Client: My target is a kinase inhibitor from Pseudomonadota: MKTFKPGFALCAVMMAAGTAQAGDFSIESAELAGGGFEHAQVSDSFGCHGENVSPSIRWSGVPEGTQSYLLTMFDADAPTGSGFWHWVVADIPASARGIASGSGNDVARLPAGAVPMKNDTGHAGYLGPCPPQGETHRYVITLTALKMAKLPVERDATPAVVGFTAHYQAIAQAAMTVRLSR

The starting design is a 91-residue minibinder: SSDFREEQRRFREAVGSKRGVSAILREAKKALNAMEELAKKRGKALPFDKEAFLLDFLRAMGYSESDTDLSPETVEKIVRQLFLIIASLLS

A model of the two together, with the target as the first chain:
Amino acid sequence: MKTFKPGFALCAVMMAAGTAQAGDFSIESAELAGGGFEHAQVSDSFGCHGENVSPSIRWSGVPEGTQSYLLTMFDADAPTGSGFWHWVVADIPASARGIASGSGNDVARLPAGAVPMKNDTGHAGYLGPCPPQGETHRYVITLTALKMAKLPVERDATPAVVGFTAHYQAIAQAAMTVRLSR
Amino acid sequence: SSDFREEQRRFREAVGSKRGVSAILREAKKALNAMEELAKKRGKALPFDKEAFLLDFLRAMGYSESDTDLSPETVEKIVRQLFLIIASLLS
């Protein structure tokens, strides 16, 4: 059940269901529609032999007041004690409704103004999933709508600092969970 | 918006050569109080418990209260990042 709103208590809302209702903000990916990663998105390192090509992401239902977005991919199942941030893209402009396949490591393909930030390797860009042999990991792709055009972070900020800062600017989040077994 | 440069300078001076998270956190709390007081003239205030915020911020930076010997470079990064966030929230 999603809520927002309009505080419905809720009910005459039958006809308002397709308008202004809570939970409209959503993301999707054609490449990931089956709930799993394909060879193209899998890492080309750490013992994996994928192509390390970031998926396309599209979104709709953007909340009023959105000035930018933060896009992240996080493996909560990584055996680090605190997960693993695979992909962090800040300052995606409010007018954007998606990012193209392959944009994670090709800045020219990102919407103007968007900034690839460090992932948990310490380098900026997309690192594809590569769970240990015999494990299935859940990768959460999250788009956070933000009330400021630029996050107040330094260029070398770690994913944790970016996420912490975004928390205080967030209007709403949309997420999808994708799995990869090895 | 208010740039808070004087408050940042005073915080750096108060931190001085301190290398421990607990000491830095005490000075940071004083700095946040001072910045919030200035921002009150514009109707701005921080909507959270300052100590909890600072602890969560330091954990996001990778540090805890048990860290007692941070490098001067690390302390400067903490100071810069903290002020970017707070100035944005109070602007």

How does it sit?

Consultant: Binder helices 3 and 4 cover a largely hydrophobic helical patch of the target: Ala160, Val161, Phe164, Thr165 and Tyr168. Helix 4 also reaches the target's loop residues Met148, Pro152, Val153, Glu154 and Asp156. All structures and outcomes here are computed, not measured.

Client: The binder's Leu58 has no steady target contact, while Ser88 rests against target Met148 and Pro152. How does Leu58 to Phe with Ser88 to Ala rank?

Consultant: About level with the start in predicted binding, so neither swap stays. Ala88 keeps both contacts, suggesting the hydroxyl is dispensable.

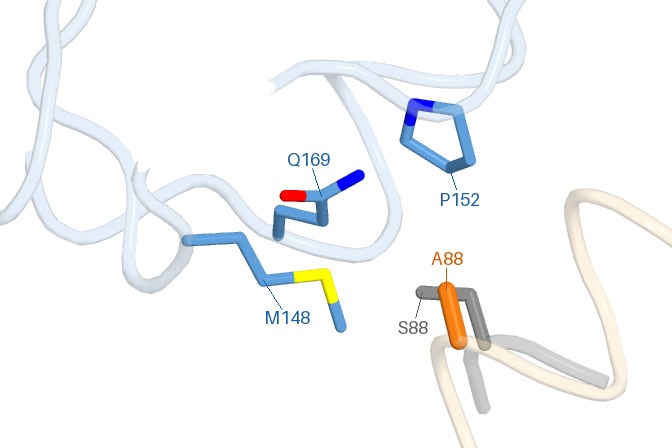
Ser88 to Ala, with the old side chain gray, the new one orange, and target Met148, Pro152 and Gln169 blue. Throughout, dashed lines are the polar contacts of just the one model drawn; the description keeps to bonds found in a majority of the models.

Client: Binder Arg80 forms a salt bridge with target Glu154, and Ile85 meets target Phe164 and Thr165. Is Arg80 to Ser with Ile85 to Leu predicted to bind better?

Consultant: No, predicted worse. Ser80 offers a hydrogen bond in place of the salt bridge, Leu85 loses target Thr165, and binder Ala60 loses target Val161. Either lost charge or altered packing could be responsible.

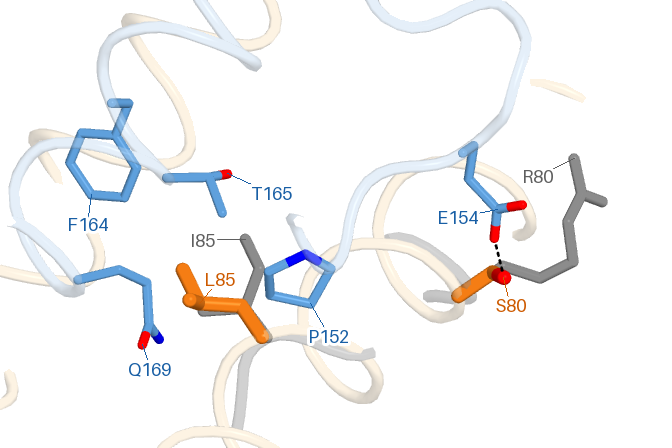
Ile85 to Leu and Arg80 to Ser, near target Glu154, Phe164 and Thr165.

Client: Binder Phe48 touches target Tyr168, and Asp56 touches target Phe164. How would Phe48 to Tyr with Asp56 to Asn change engagement?

Consultant: Predicted engagement is essentially unchanged, so the starting design stays. Both contacts persist, probably because each side chain keeps a similar shape.

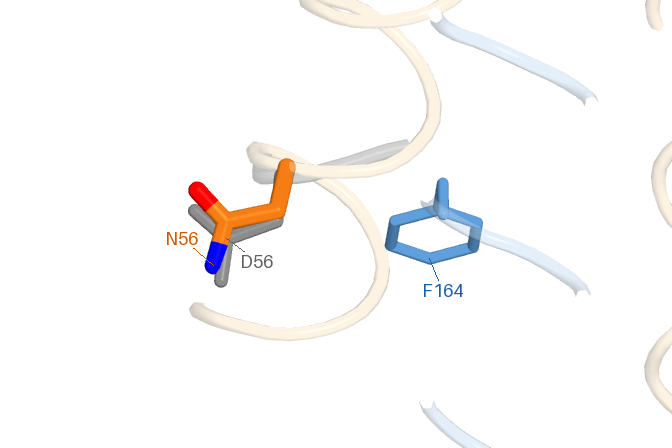
Asp56 to Asn beside target Phe164.

Client: Binder Ala60 nestles against target Ala160, Val161 and Phe164. What would you expect from Ala60 to Ile, plus Ser88 to Trp beside target Met148 and Pro152?

Consultant: Expect much weaker binding, likely. The variant has no reliable placement on the target. Both swaps enlarge small interface residues, so crowding is plausible at either site.

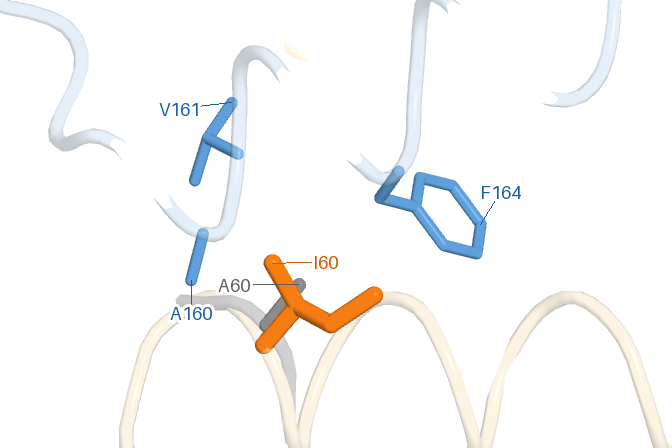
Ala60 to Ile, laid onto the earlier pose, with target Ala160, Val161 and Phe164.

Client: Binder Phe57 leans on target Phe164. Gln81 hydrogen-bonds to the target's backbone at Pro152 and Glu154 and touches its Val153 and Val161. Does Phe57 to Leu with Gln81 to Phe compromise binding?

Consultant: Yes, severely in the prediction, which finds no dependable binding arrangement. Phenylalanine cannot make glutamine's side-chain hydrogen bonds, and leucine removes an aromatic pairing. Both losses may matter.

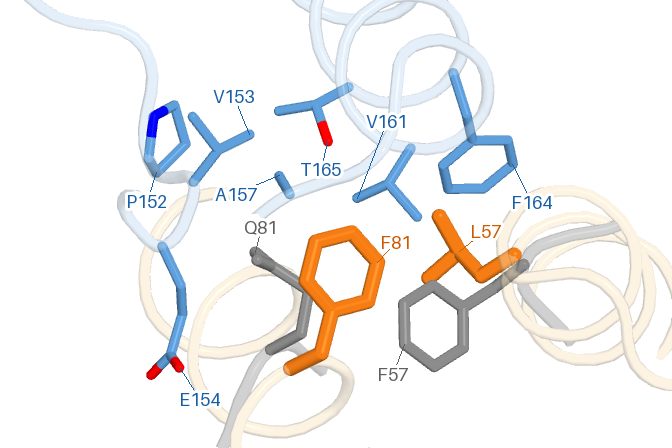
Gln81 to Phe and Phe57 to Leu, laid onto the earlier pose, near target Pro152, Glu154 and Phe164.

Client: The binder's Gln8, in helix 1, and Ala52, in helix 3, lack steady target contacts. Where does Gln8 to Glu with Ala52 to Lys rank?

Consultant: Above the start in predicted binding, making it the best design so far, and both swaps carry forward. Neither new residue steadily touches the target, so contacts don't explain the gain.

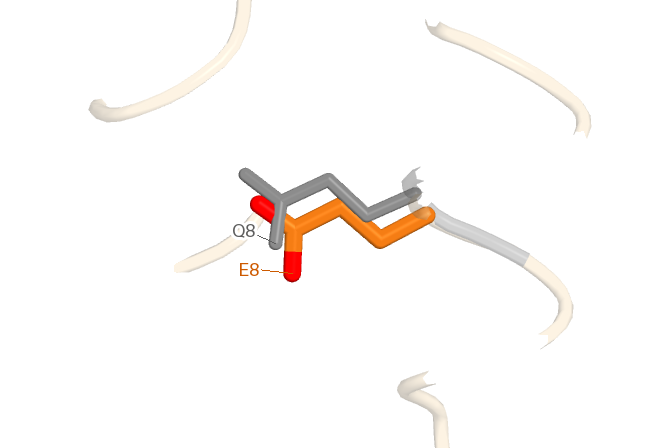
Gln8 to Glu, with no target residue close enough to draw.

Client: Binder Lys77 forms a salt bridge with target Asp156. Is Lys77 to Asn, plus Ile85 to Thr at target Phe164 and Thr165, predicted to improve things?

Consultant: No, predicted far worse, with no trustworthy pose. Asparagine lacks the charge, and threonine brings a smaller, polar group to a hydrophobic contact. Either could hurt.

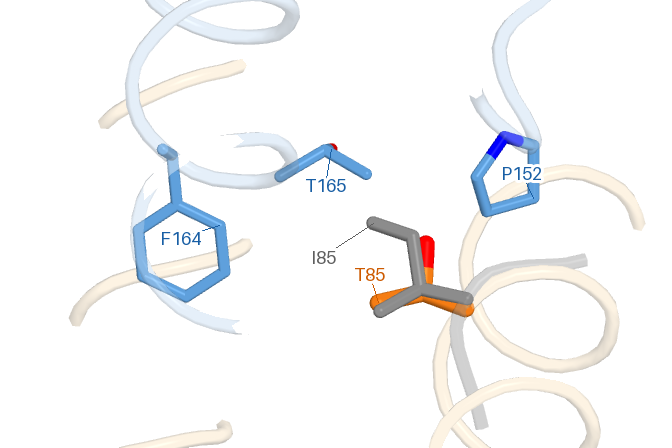
Ile85 to Thr near target Pro152, Phe164 and Thr165.

Client: Returning to binder Phe57 and Arg80, partners of target Phe164 and Glu154, how would Phe57 to Leu with Arg80 to Lys affect engagement?

Consultant: It greatly weakens modelled engagement. Both still touch their partners, but Lys80 makes no salt bridge, and binder Ala60 loses target Phe164. Positive charge alone may not replace arginine's reach and geometry, though the missing ring could also contribute.

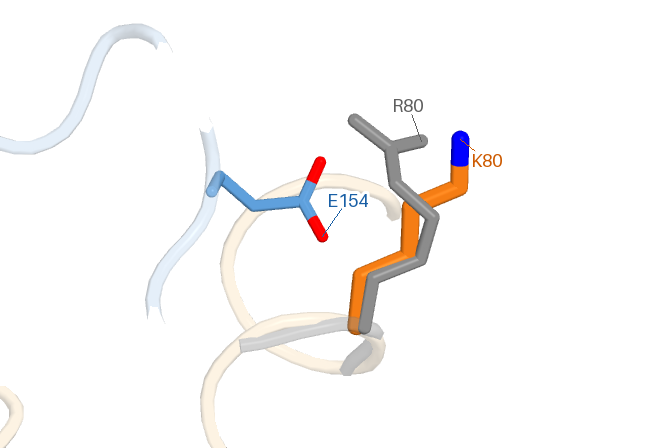
Arg80 to Lys beside target Glu154, with the old binder laid onto the new pose.

Client: What would you expect from Ile85 to Thr with Ser88 to Leu, where the old residues cover target Phe164, Thr165, Met148 and Pro152?

Consultant: Expect far weaker binding, probably. No clear docking emerges. Both variants containing Thr85 fare badly, which casts suspicion on it, but Leu88 might also crowd the target's loop.

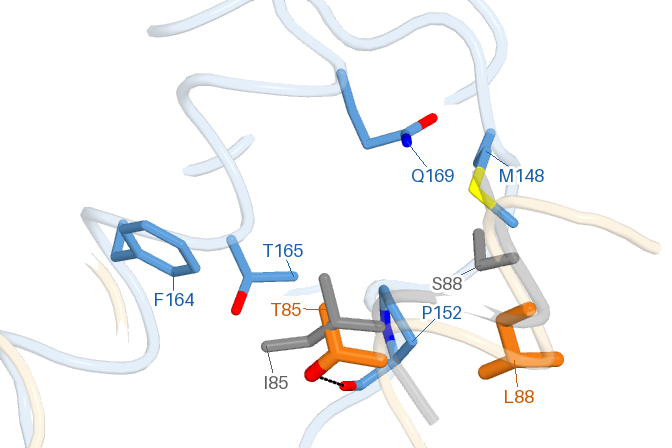
Ser88 to Leu and Ile85 to Thr, near target Met148, Pro152, Phe164 and Thr165.

Client: In binder helix 4, Lys77 pairs with target Asp156, Gln81 bonds to the target's backbone, Leu84 touches target Pro152, and Ile85 meets target Phe164 and Thr165. Do Lys77 to Asn, Gln81 to Ile, Leu84 to Ile and Ile85 to Trp together compromise binding?

Consultant: Yes, predicted binding falls sharply, and the binder's position becomes uncertain. Removing polar anchors while adding bulk probably disrupts this face, though no single swap can be blamed.

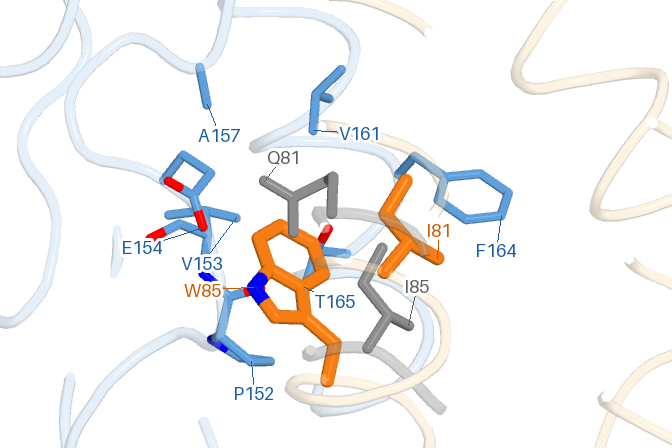
Ile85 to Trp and Gln81 to Ile, laid onto the earlier pose, near target Pro152, Glu154 and Phe164.

Client: How does Phe57 to Met with Gln81 to Leu rank, replacing the ring against target Phe164 and the amide holding the target's loop?

Consultant: Below the best design so far, as predicted. Met57 still meets target Phe164, but Leu81 keeps only target Val161, which binder Met61 loses. Binder Asp56 gains a hydrogen bond to target Tyr168, apparently too little to offset the lost backbone bonds and packing.

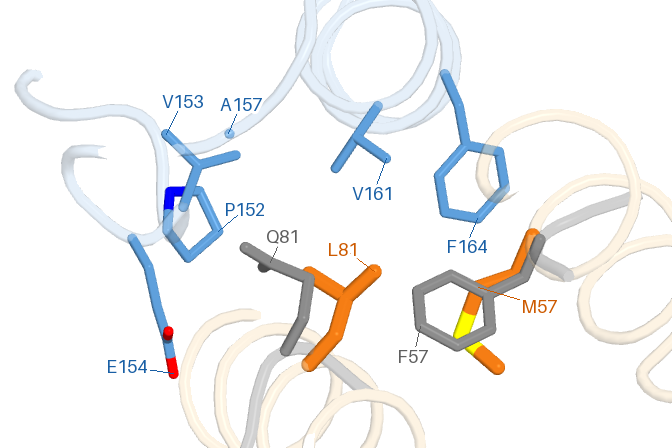
Gln81 to Leu and Phe57 to Met, near target Pro152, Glu154, Val161 and Phe164.

Client: Binder Ser17 and Glu76 have no steady target partners, Phe48 touches target Tyr168, and Gln81 holds the target's loop. Is a variant with Ser17 to Asp, Phe48 to Ile, Glu76 to Arg and Gln81 to Ser predicted to bind better?

Consultant: No, predicted much worse, without a credible placement. Serine is polar but may be too short to replace glutamine, although the other swaps cloud that reading.

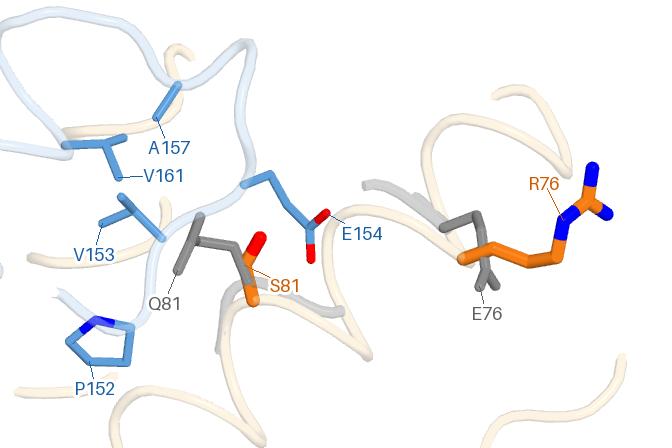
Gln81 to Ser and Glu76 to Arg, with target Pro152, Val153, Glu154 and Val161.

Client: With binder Phe57 against target Phe164 and Leu84 against target Pro152, how would Phe57 to Ala plus Leu84 to Phe change engagement?

Consultant: It weakens predicted engagement greatly. Ala57 still touches target Phe164 and Phe84 adds target Val153, but binder Ile85 loses target Thr165. Alanine probably buries much less surface, while Phe84 may disturb neighboring packing.

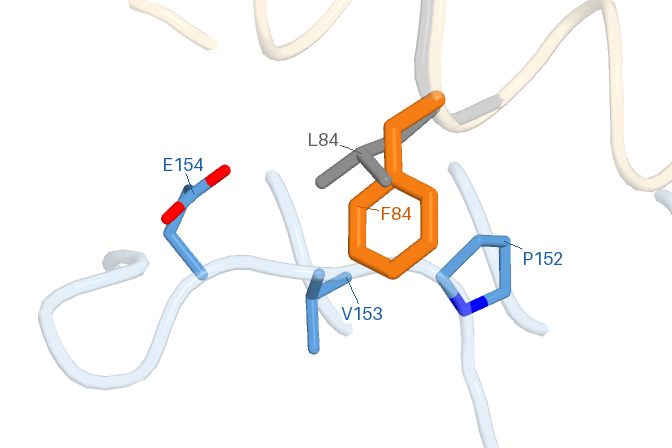
Leu84 to Phe beside target Pro152, Val153 and Glu154.

Client: Pro47, in a binder loop, has no steady target contact. What would you expect from Pro47 to Asn, with Ser88 to Ala at target Met148 and Pro152?

Consultant: Expect stronger binding, probably, and both swaps join the best design so far. Ala88 keeps those partners and Asn47 gains none, so contacts leave the gain unexplained. Ala88 also appears in the earlier level variant, so it cannot take sole credit.

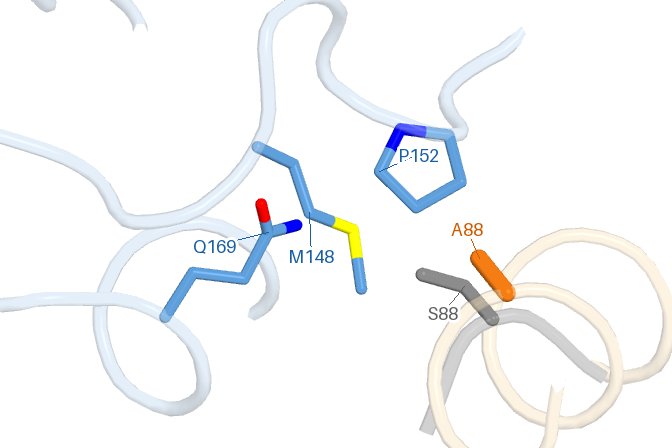
Ser88 to Ala near target Met148, Pro152 and Gln169.

Client: Binder Asp56 rests on target Phe164, while the binder's Glu13, Val21 and Phe83 have no steady target contacts. Do Glu13 to Ala, Val21 to Ala, Asp56 to Gly and Phe83 to Met compromise binding?

Consultant: No, it's a predicted improvement, and all four are kept. Gly56 only grazes target Phe164, the other three remain off the interface, and binder Leu89 regains its starting contact with target Tyr168. The binder may settle slightly differently, but no swap is isolated as the cause.

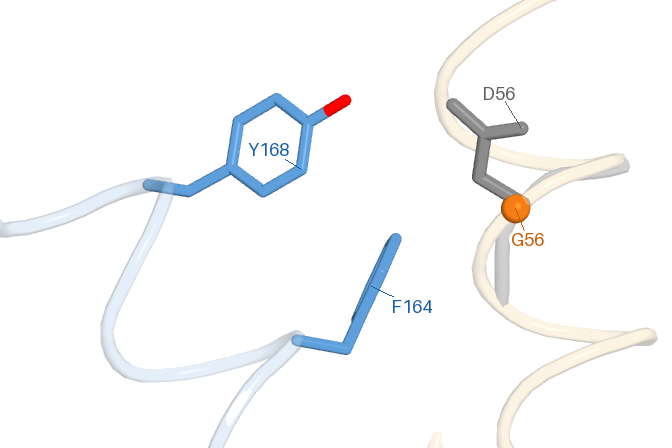
Asp56 to Gly with target Phe164 and Tyr168.

Client: Which design is best overall?

Consultant: That variant, predicted to bind far better than the start, with a well-defined interface. It carries Gln8 to Glu, Glu13 to Ala, Val21 to Ala, Pro47 to Asn, Ala52 to Lys, Asp56 to Gly, Phe83 to Met and Ser88 to Ala.

Its sequence is: SSDFREEERRFRAAVGSKRGASAILREAKKALNAMEELAKKRGKALNFDKEKFLLGFLRAMGYSESDTDLSPETVEKIVRQLMLIIAALLS

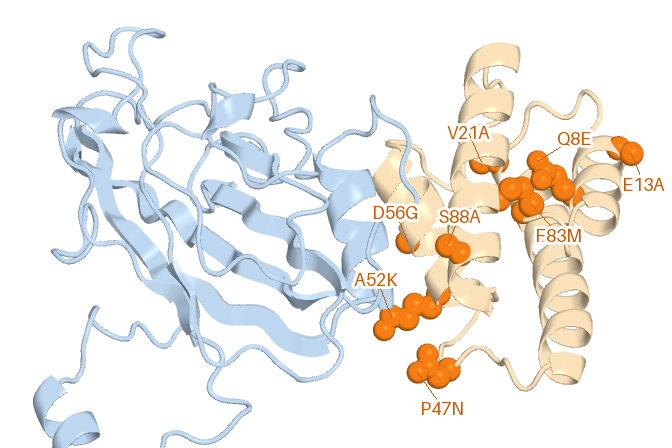
The final complex, target pale blue and binder pale orange, with side chains that differ from the start as orange spheres.

Client: What does this target want from a binder?

Consultant: The predictions favor hydrophobic cover over target Val161, Phe164 and Tyr168, supplied by the binder's aromatic Phe48, Phe53 and Phe57, along with Met61, Ile85 and Leu89. They favor small side chains at binder positions 60 and 88. Along the target's loop, they favor binder Gln81 for backbone hydrogen bonds, Arg80 for the salt bridge to target Glu154, and Leu84 against target Pro152.

They disfavor variants that enlarge binder positions 60 or 88, or replace Phe57, Arg80, Gln81 or Ile85, though each lesson is inferred from combined swaps. The predicted gains come from preserving that core while changing residues at its edge or away from the target.